The target is the DNA mismatch repair protein MutT from Lentisphaerota.

Target sequence: MYCPKCGKQNFIEDSFKSFKCKDCSFSVFMNAGAAVVAIIRNEDNEVLFTVRKHNPFAGMLDLPGGFVDYEENAEDALKREVKEELNLDIYDIKYLLSLPNIYEFEGIAYHTLDLAFTCKVKDFLTIRTDDDVSGFKFISRKMVLIDDIGLRSVKEIVGILKGVTREI

Starting nanobody, numbered sequentially along the chain: QVQLVESGGGLVQPGGSLRLSCAASGFTFSGAFMNWYRQVPGQGLEWVTSISILGSTNYADSVKGRFTVSRDNPKSTVSLQMNSLKPEDTGVYYCMALELKPGPKEHWGQGTQVTVSS

Structure prediction before any mutation:
């Protein structure tokens, strides 16, 4: 394939997910992106889900979250994304687990490491969706259906939540 | 092919008992979390109880102390003992198997009718 720096047709896979130009030595590493996901519960232990507005999986359930920006830690990314998507201020952010994910959008695959956190909100009085979500729902972990969820990592998180017999 | 077949439903008077059974095939039963749900007339689907792969149990508040879930991995069955039945327990009872590996999948039975009426 063509090198994006020098334009010569000698840009080839050098190792797993790395490419190098044999002419000018320009290198690219295809690293997974970092994403964060929030598990927020109400007083009835129902999980706060978002309804996706855009593809992939428009109309399906998701959890609040998004990509981590440059020079941003995971917790600050989560605060920012939840505030943007739902107008909520989260606190007591606790890491739960991480999972690999793949987004397919307009023929392009995006690989991420999704970091899942439990967190709290003071109340839901100000809850309001932004441009990126079409709605929200509170659903108990026992009542949410895996087939209503689009993203692989979110399915896996919810599967774990449904499998745990104790309240978390 | 995955199959979950519920049995043991029927008509019972208030205060009576029933034992439901769910026979499973077509997947690794011992690696699945087993669940009971019910569809109550005029209401949505509601979760009743779960039993983990290691036998840990959880119950909805409305059935705690009256219902007991158990599993028999060699026979690939999950059972629900329902005691002190109330008219509010009337509904179609569904067995559901949750597999987590290689990715989460829910398998549903066809249901068995339980009617608690005088």
């Amino acid at each position: 394939m063509y090198c994006p720096k020098c334009g010569k047709q000698n840009f080839i896979e050098d190792s797993f997910k790395s490419f190098k130009c044999k002419d000018c030595s320009f290198s690219v590493f295809m690293n997974a992106g970092a994403a964060v996901v929030a598990i927020i519960r109400n007083e009835d232990n129902e999980v706060l889900f978002t309804v996706r507005k855009h593809n992939p999986f428009a109309g399906m359930l998701d959890l609040p979250g998004g990509f981590v920006d440059y020079e941003e830690n995971a917790e600050d990314a989560l605060k920012r994304e939840v505030k943007e998507e739902l107008n909520l201020d989260i606190y007591d952010i606790k890491y739960l687990l991480s999972l690999p994910n793949i987004y397919e959008f307009e023929g392009i695959a995006y690989h991420t490491l999704d970091l899942a956190f439990t967190c709290k909100v003071k109340d839901f009085l100000t809850i309001r969706t932004d441009d990126d979500v079409s709605g929200f729902k509170f659903i108990s972990r026992k009542m949410v259906l895996i087939d209503d969820i689009g993203l692989r990592s979110v399915k896996e998180i919810v599967g774990i939540l449904k499998g745990v017999t104790r309240e978390i | 092919q995955v199959q979950l077949v519920e049995s043991g439903g029927g008509l019972v008077q208030p205060g009576g008992s029933l034992r439901l059974s769910c026979a499973a095939s077509g997947f690794t039963f011992s690696g699945a979390f087993m669940n009971w749900y019910r569809q109550v007339p005029g209401q949505g689907l509601e979760w009743v109880t779960s039993i983990s792969i290691l036998g840990s149990t959880n119950y909805a508040d409305s059935v705690k102390g009256r219902f007991t879930v158990s599993r028999d991995n060699p026979k690939s069955t999950v059972s629900l003992q329902m005691n002190s039945l109330k008219p509010e327990d009337t509904g179609v009872y569904y067995c559901m198997a949750l597999e987590l590996k290689p990715g989460p999948k829910e398998h549903w039975g066809q249901g068995t009718q339980v009617t608690v009426s005088s």

Every structure and every effect on binding described here comes from computation, not experiment.

## Design 1: position 103

With G103→Y in the binder's CDR3, predicted binding is improved. Glycine makes no steady contact, whereas tyrosine packs against target R152 and hydrogen-bonds to it. Its reach and polar tip probably explain the gain, and this design becomes the baseline.

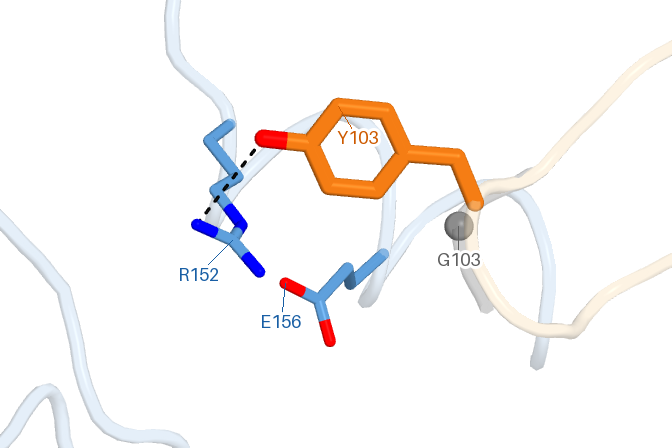
G103→Y near R152 and E156, with the old side chain gray, the new one orange and target residues blue. In every panel, a dashed line is a polar contact in that particular model; the text follows the consensus of the predictions, so the two can differ.

## Design 2: position 104

P104→A in CDR3 is predicted to be severely damaging. Proline rests against target I146, K155 and E156, but with alanine no reliable binding arrangement emerges. Alanine offers less surface and a freer backbone, and either may matter.

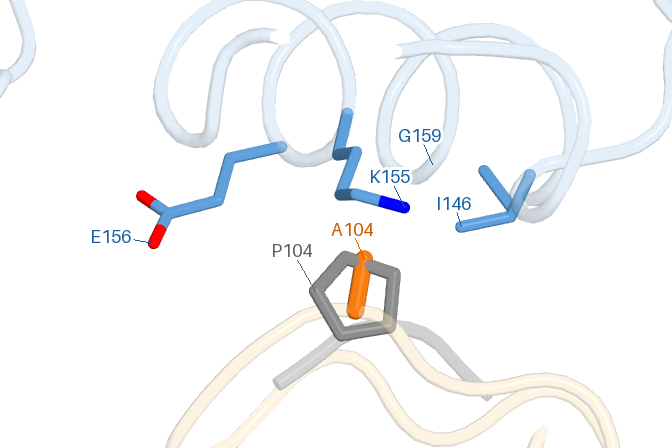
P104→A beside target I146, K155, E156 and G159.

## Design 3: position 104

The P104→N variant is far inferior by the score, again with no dependable placement. Since a larger, polar residue fares like alanine, proline's ring probably supplies both a nonpolar fit and a constraint on the loop. P104 stays.

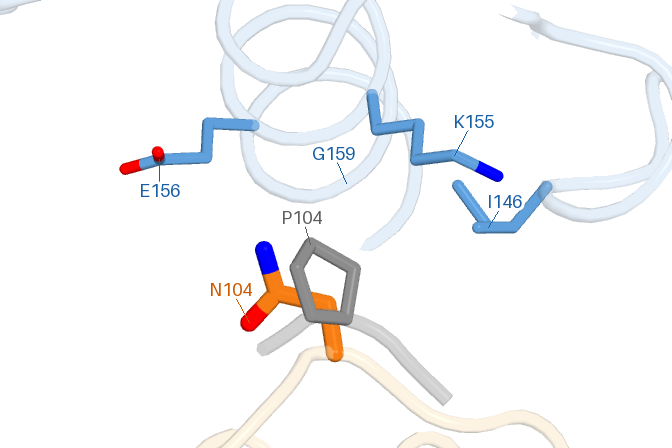
P104→N overlaid on the baseline pose, near target I146, K155, E156 and G159.

## Design 4: position 106

E106→Y in CDR3 is expected to give a much weaker binder. Glutamate packs against target I146, hydrogen-bonds to its backbone and forms a salt bridge with K162. The variant cannot be placed reliably, plausibly because tyrosine is bulkier and uncharged.

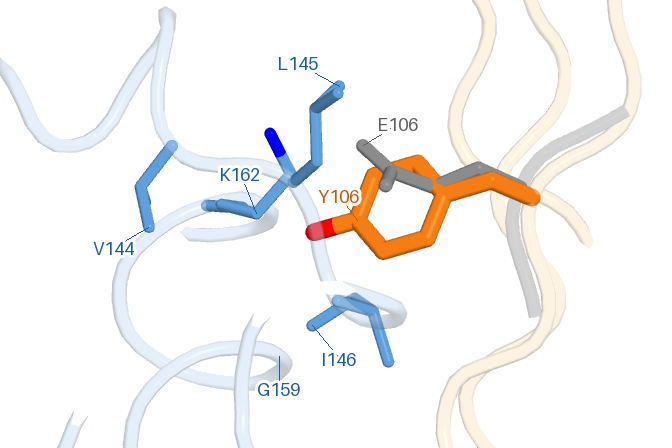
E106→Y overlaid on the baseline pose, near target L145, I146 and K162.

## Design 5: positions 58 and 100

N58→D + L100→Y is predicted to be advantageous. In CDR2, D58 gives up asparagine's hydrogen bond to the target T165 backbone, keeps the packing there, and forms salt bridges with R141 and K142. In CDR3, Y100 lies against target G159 as leucine does.

Binder F33 also gains contact with V164 and T165, while binder S50 loses its hydrogen bond to K142. An acid suits this basic patch, but the two changes cannot be credited separately. Both enter the baseline.

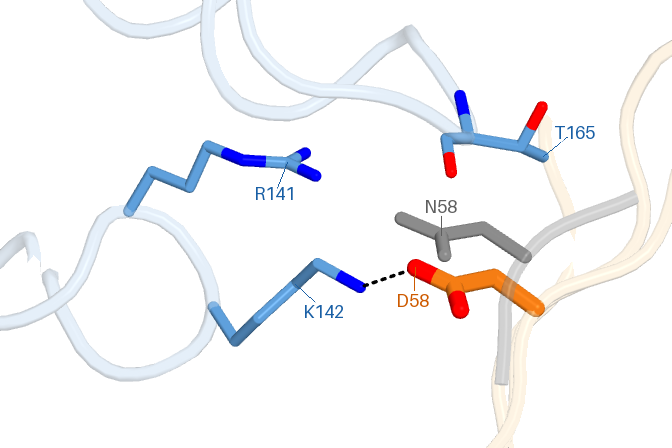
N58→D beside target R141, K142 and T165.

## Design 6: positions 56 and 57

Predicted binding is sharply reduced by S56→D + T57→H in CDR2. In the baseline, S56 hydrogen-bonds to target T165 and T57 only grazes it. The variant has no trustworthy pose, and this comparison cannot show which change is responsible.

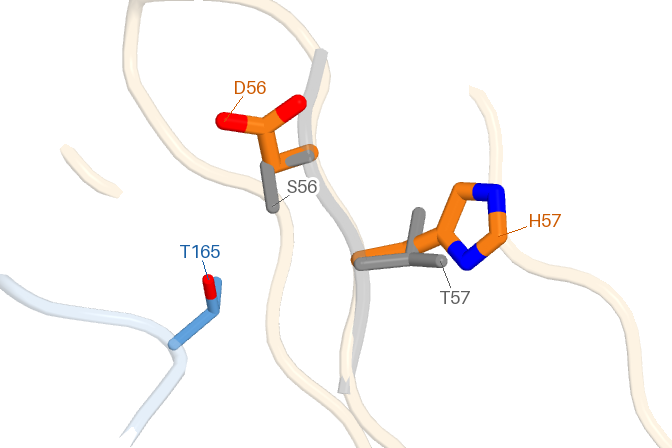
S56→D + T57→H overlaid on the baseline pose, near target T165.

## Design 7: positions 58 and 100

D58→R + Y100→D is expected to make a far weaker binder. Its placement is uncertain, but arginine would bring positive charge to target R141 and K142, where aspartate forms salt bridges. D100 would also remove the ring covering G159. Either could account for the loss.

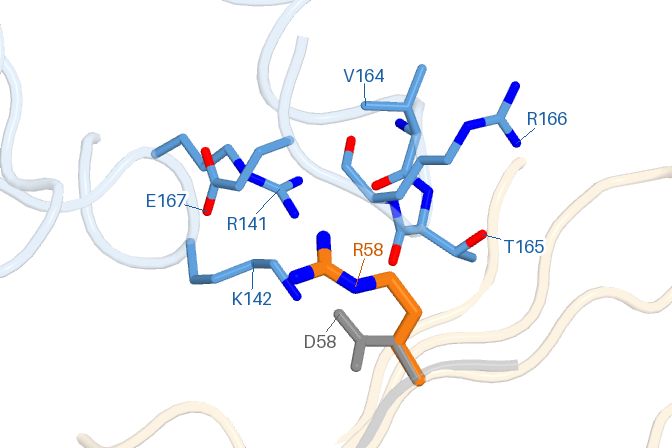
D58→R overlaid on the baseline pose, near target R141, K142 and T165.

## Design 8: position 56

S56→D alone is far inferior by the score. The nanobody adopts a different pose, with salt bridges from D56 to target R41 and R141 replacing serine's hydrogen bond to T165. New salt bridges need not help when the whole interface shifts. This change may also explain design 6.

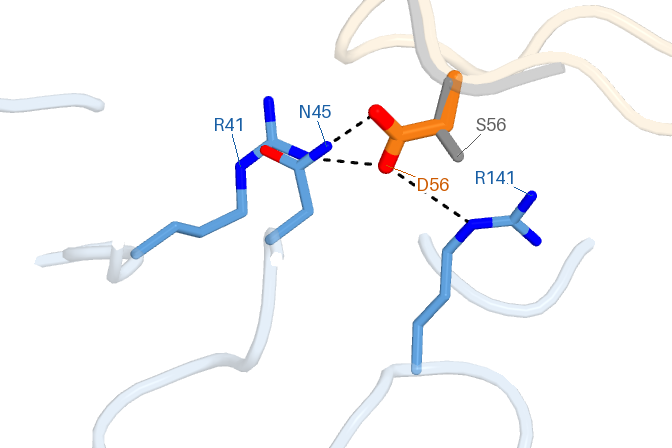
S56→D near target R41, N45 and R141, with the previous binder overlaid on the new pose.

## Design 9: positions 33 and 106

F33→E + E106→F is predicted to be highly damaging, and no convincing complex forms. In CDR1, F33 covers target G163, V164 and T165, a patch that may not suit a charged group. Phenylalanine at 106, like tyrosine, cannot keep the salt bridge to K162 or glutamate's hydrogen bond to I146. The blame cannot be apportioned.

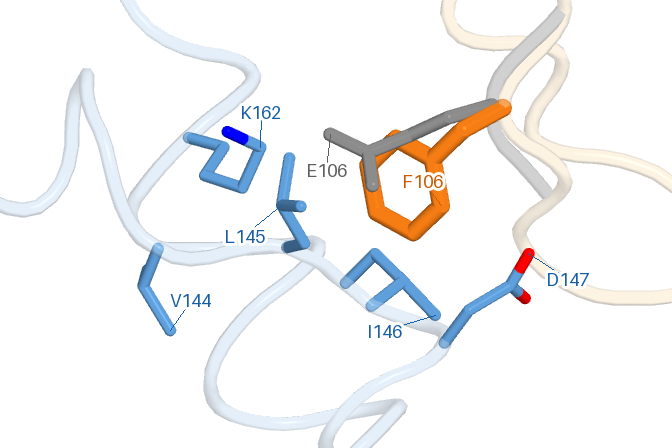
E106→F overlaid on the baseline pose, near target L145, I146 and K162.

## Design 10: positions 54 and 56

L54→E + S56→D in CDR2 is expected to give a stronger binder. Neither leucine nor glutamate at 54 contacts the target steadily, and D56 packs against target T165 without serine's hydrogen bond.

Only E54 separates this design from design 8, so it reverses the outcome when D56 is present, although the contacts do not show why. The pair is carried into the baseline.

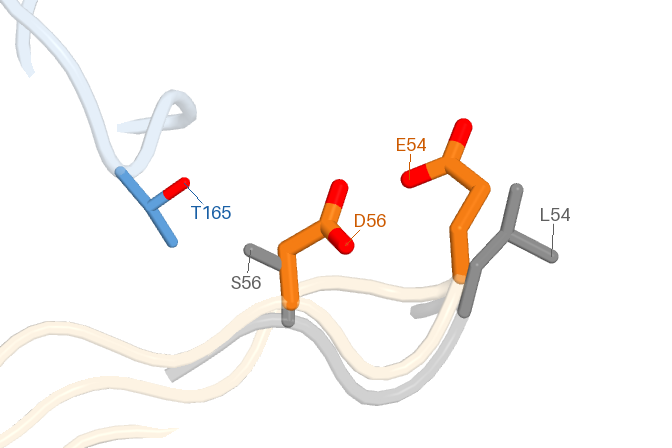
L54→E + S56→D, with target T165.

## Design 11: position 52

With S52→G in CDR2, predicted binding is essentially unchanged. Both residues merely brush target T165. Binder D56 gains a hydrogen bond to T165 without evident benefit, and the baseline keeps serine.

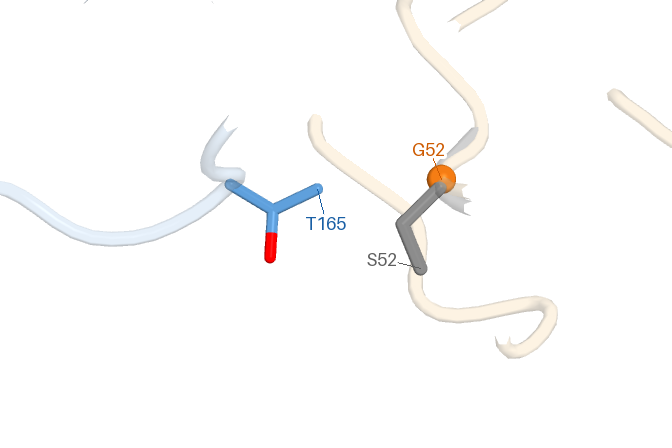
S52→G beside target T165.

## Design 12: positions 53 and 57

I53→K + T57→H in CDR2 is predicted to be tolerated. Position 53 makes no steady contact before or after, and histidine skims target T165 as threonine does. Binder D58 loses its salt bridge to K142 at no clear net cost. Neither change is kept.

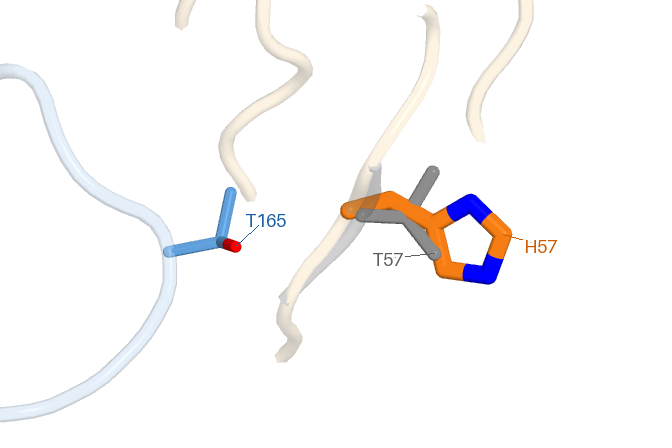
T57→H beside target T165.

## Design 13: positions 53 and 101

I53→K + K101→D scores about level with the baseline. Neither position, in CDR2 or CDR3, engages the target steadily in either form, which probably explains why their charges can vary. Binder Y100 loses a hydrogen bond that it makes to the target G163 backbone in the baseline. The pair is not adopted.

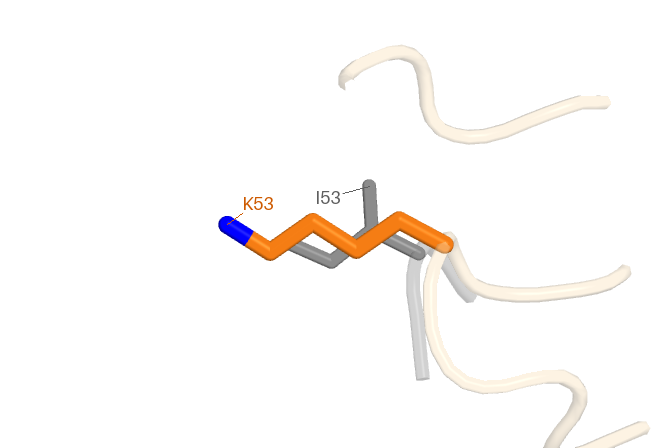
I53→K, with no target residue close enough to be drawn.

## Design 14: positions 33 and 58

For F33→K + D58→S, predicted binding is greatly reduced. K33 hydrogen-bonds to the backbone of target K162 and G163 and still packs on G163, but it loses V164 and T165 and brings positive charge near R141. S58 forfeits both salt bridges and hardly reaches T165.

Binder Y100 also shifts its packing from G159 to G163 and loses its hydrogen bond there. The new bonds apparently cannot offset the lost packing and poorer charge match, though neither change is tested alone.

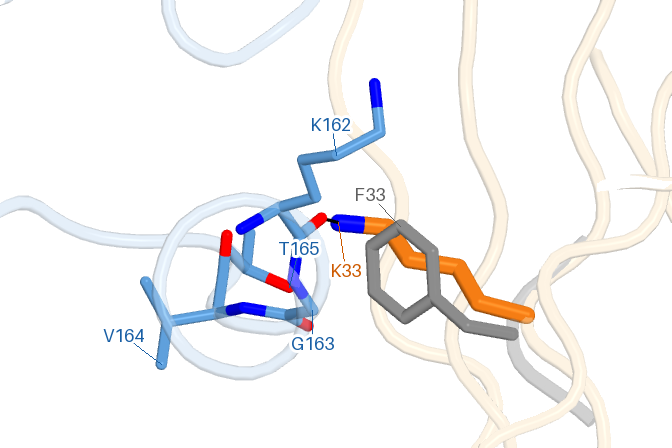
F33→K beside target K162, G163, V164 and T165.

## Design 15: position 57

T57→H by itself leaves predicted binding about the same. Both side chains only graze target T165, consistent with a position at the edge of the interface. Threonine is retained.

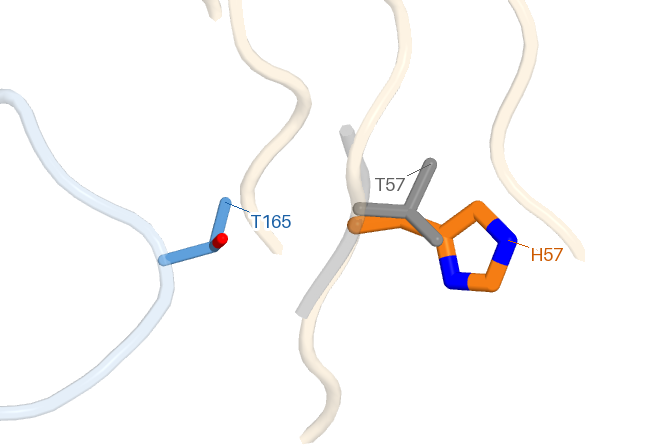
T57→H alone, near target T165.

## What the target favors

Design 10 is the best overall, carrying L54→E + S56→D + N58→D + L100→Y + G103→Y. It is expected to be a much stronger binder than the start, and its interface is modelled with confidence.

Final sequence: QVQLVESGGGLVQPGGSLRLSCAASGFTFSGAFMNWYRQVPGQGLEWVTSISIEGDTDYADSVKGRFTVSRDNPKSTVSLQMNSLKPEDTGVYYCMALEYKPYPKEHWGQGTQVTVSS

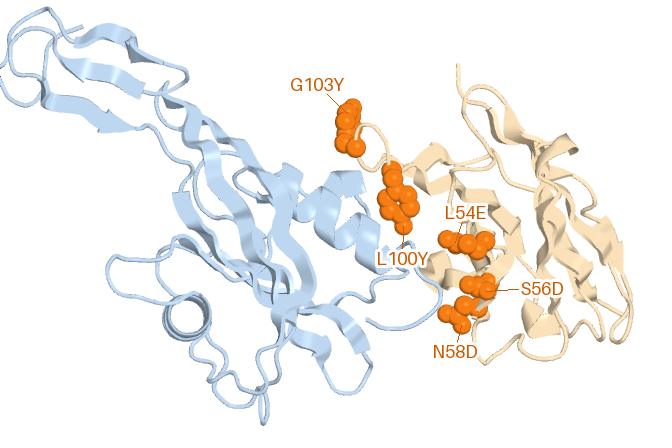
The final complex, with the target pale blue, the binder pale orange and side chains that differ from the start as orange spheres.

In CDR3, the predictions favor proline at 104, against target I146, E156 and G159, and glutamate at 106, bonded to I146 and K162. Y100 packs on G159 and hydrogen-bonds to the backbone of G159 and G163, while L98 rests on K162. Tyrosine at 103 is also favored, although its R152 contact is not a steady feature of the final model.

Elsewhere, the favored designs have aromatic F33 over target G163 to T165 and acidic D58 facing R141 and K142. Framework Y37, L45 and W47, never varied, pack around target K142 and M143. Binder positions 52, 53, 57 and 101 tolerate the changes tried.

The predictions argue against replacing P104, putting an aromatic residue at 106, or introducing D56 without E54. On the evidence of paired changes only, they also discourage a charge at 33 or 100 and loss of the acid at 58.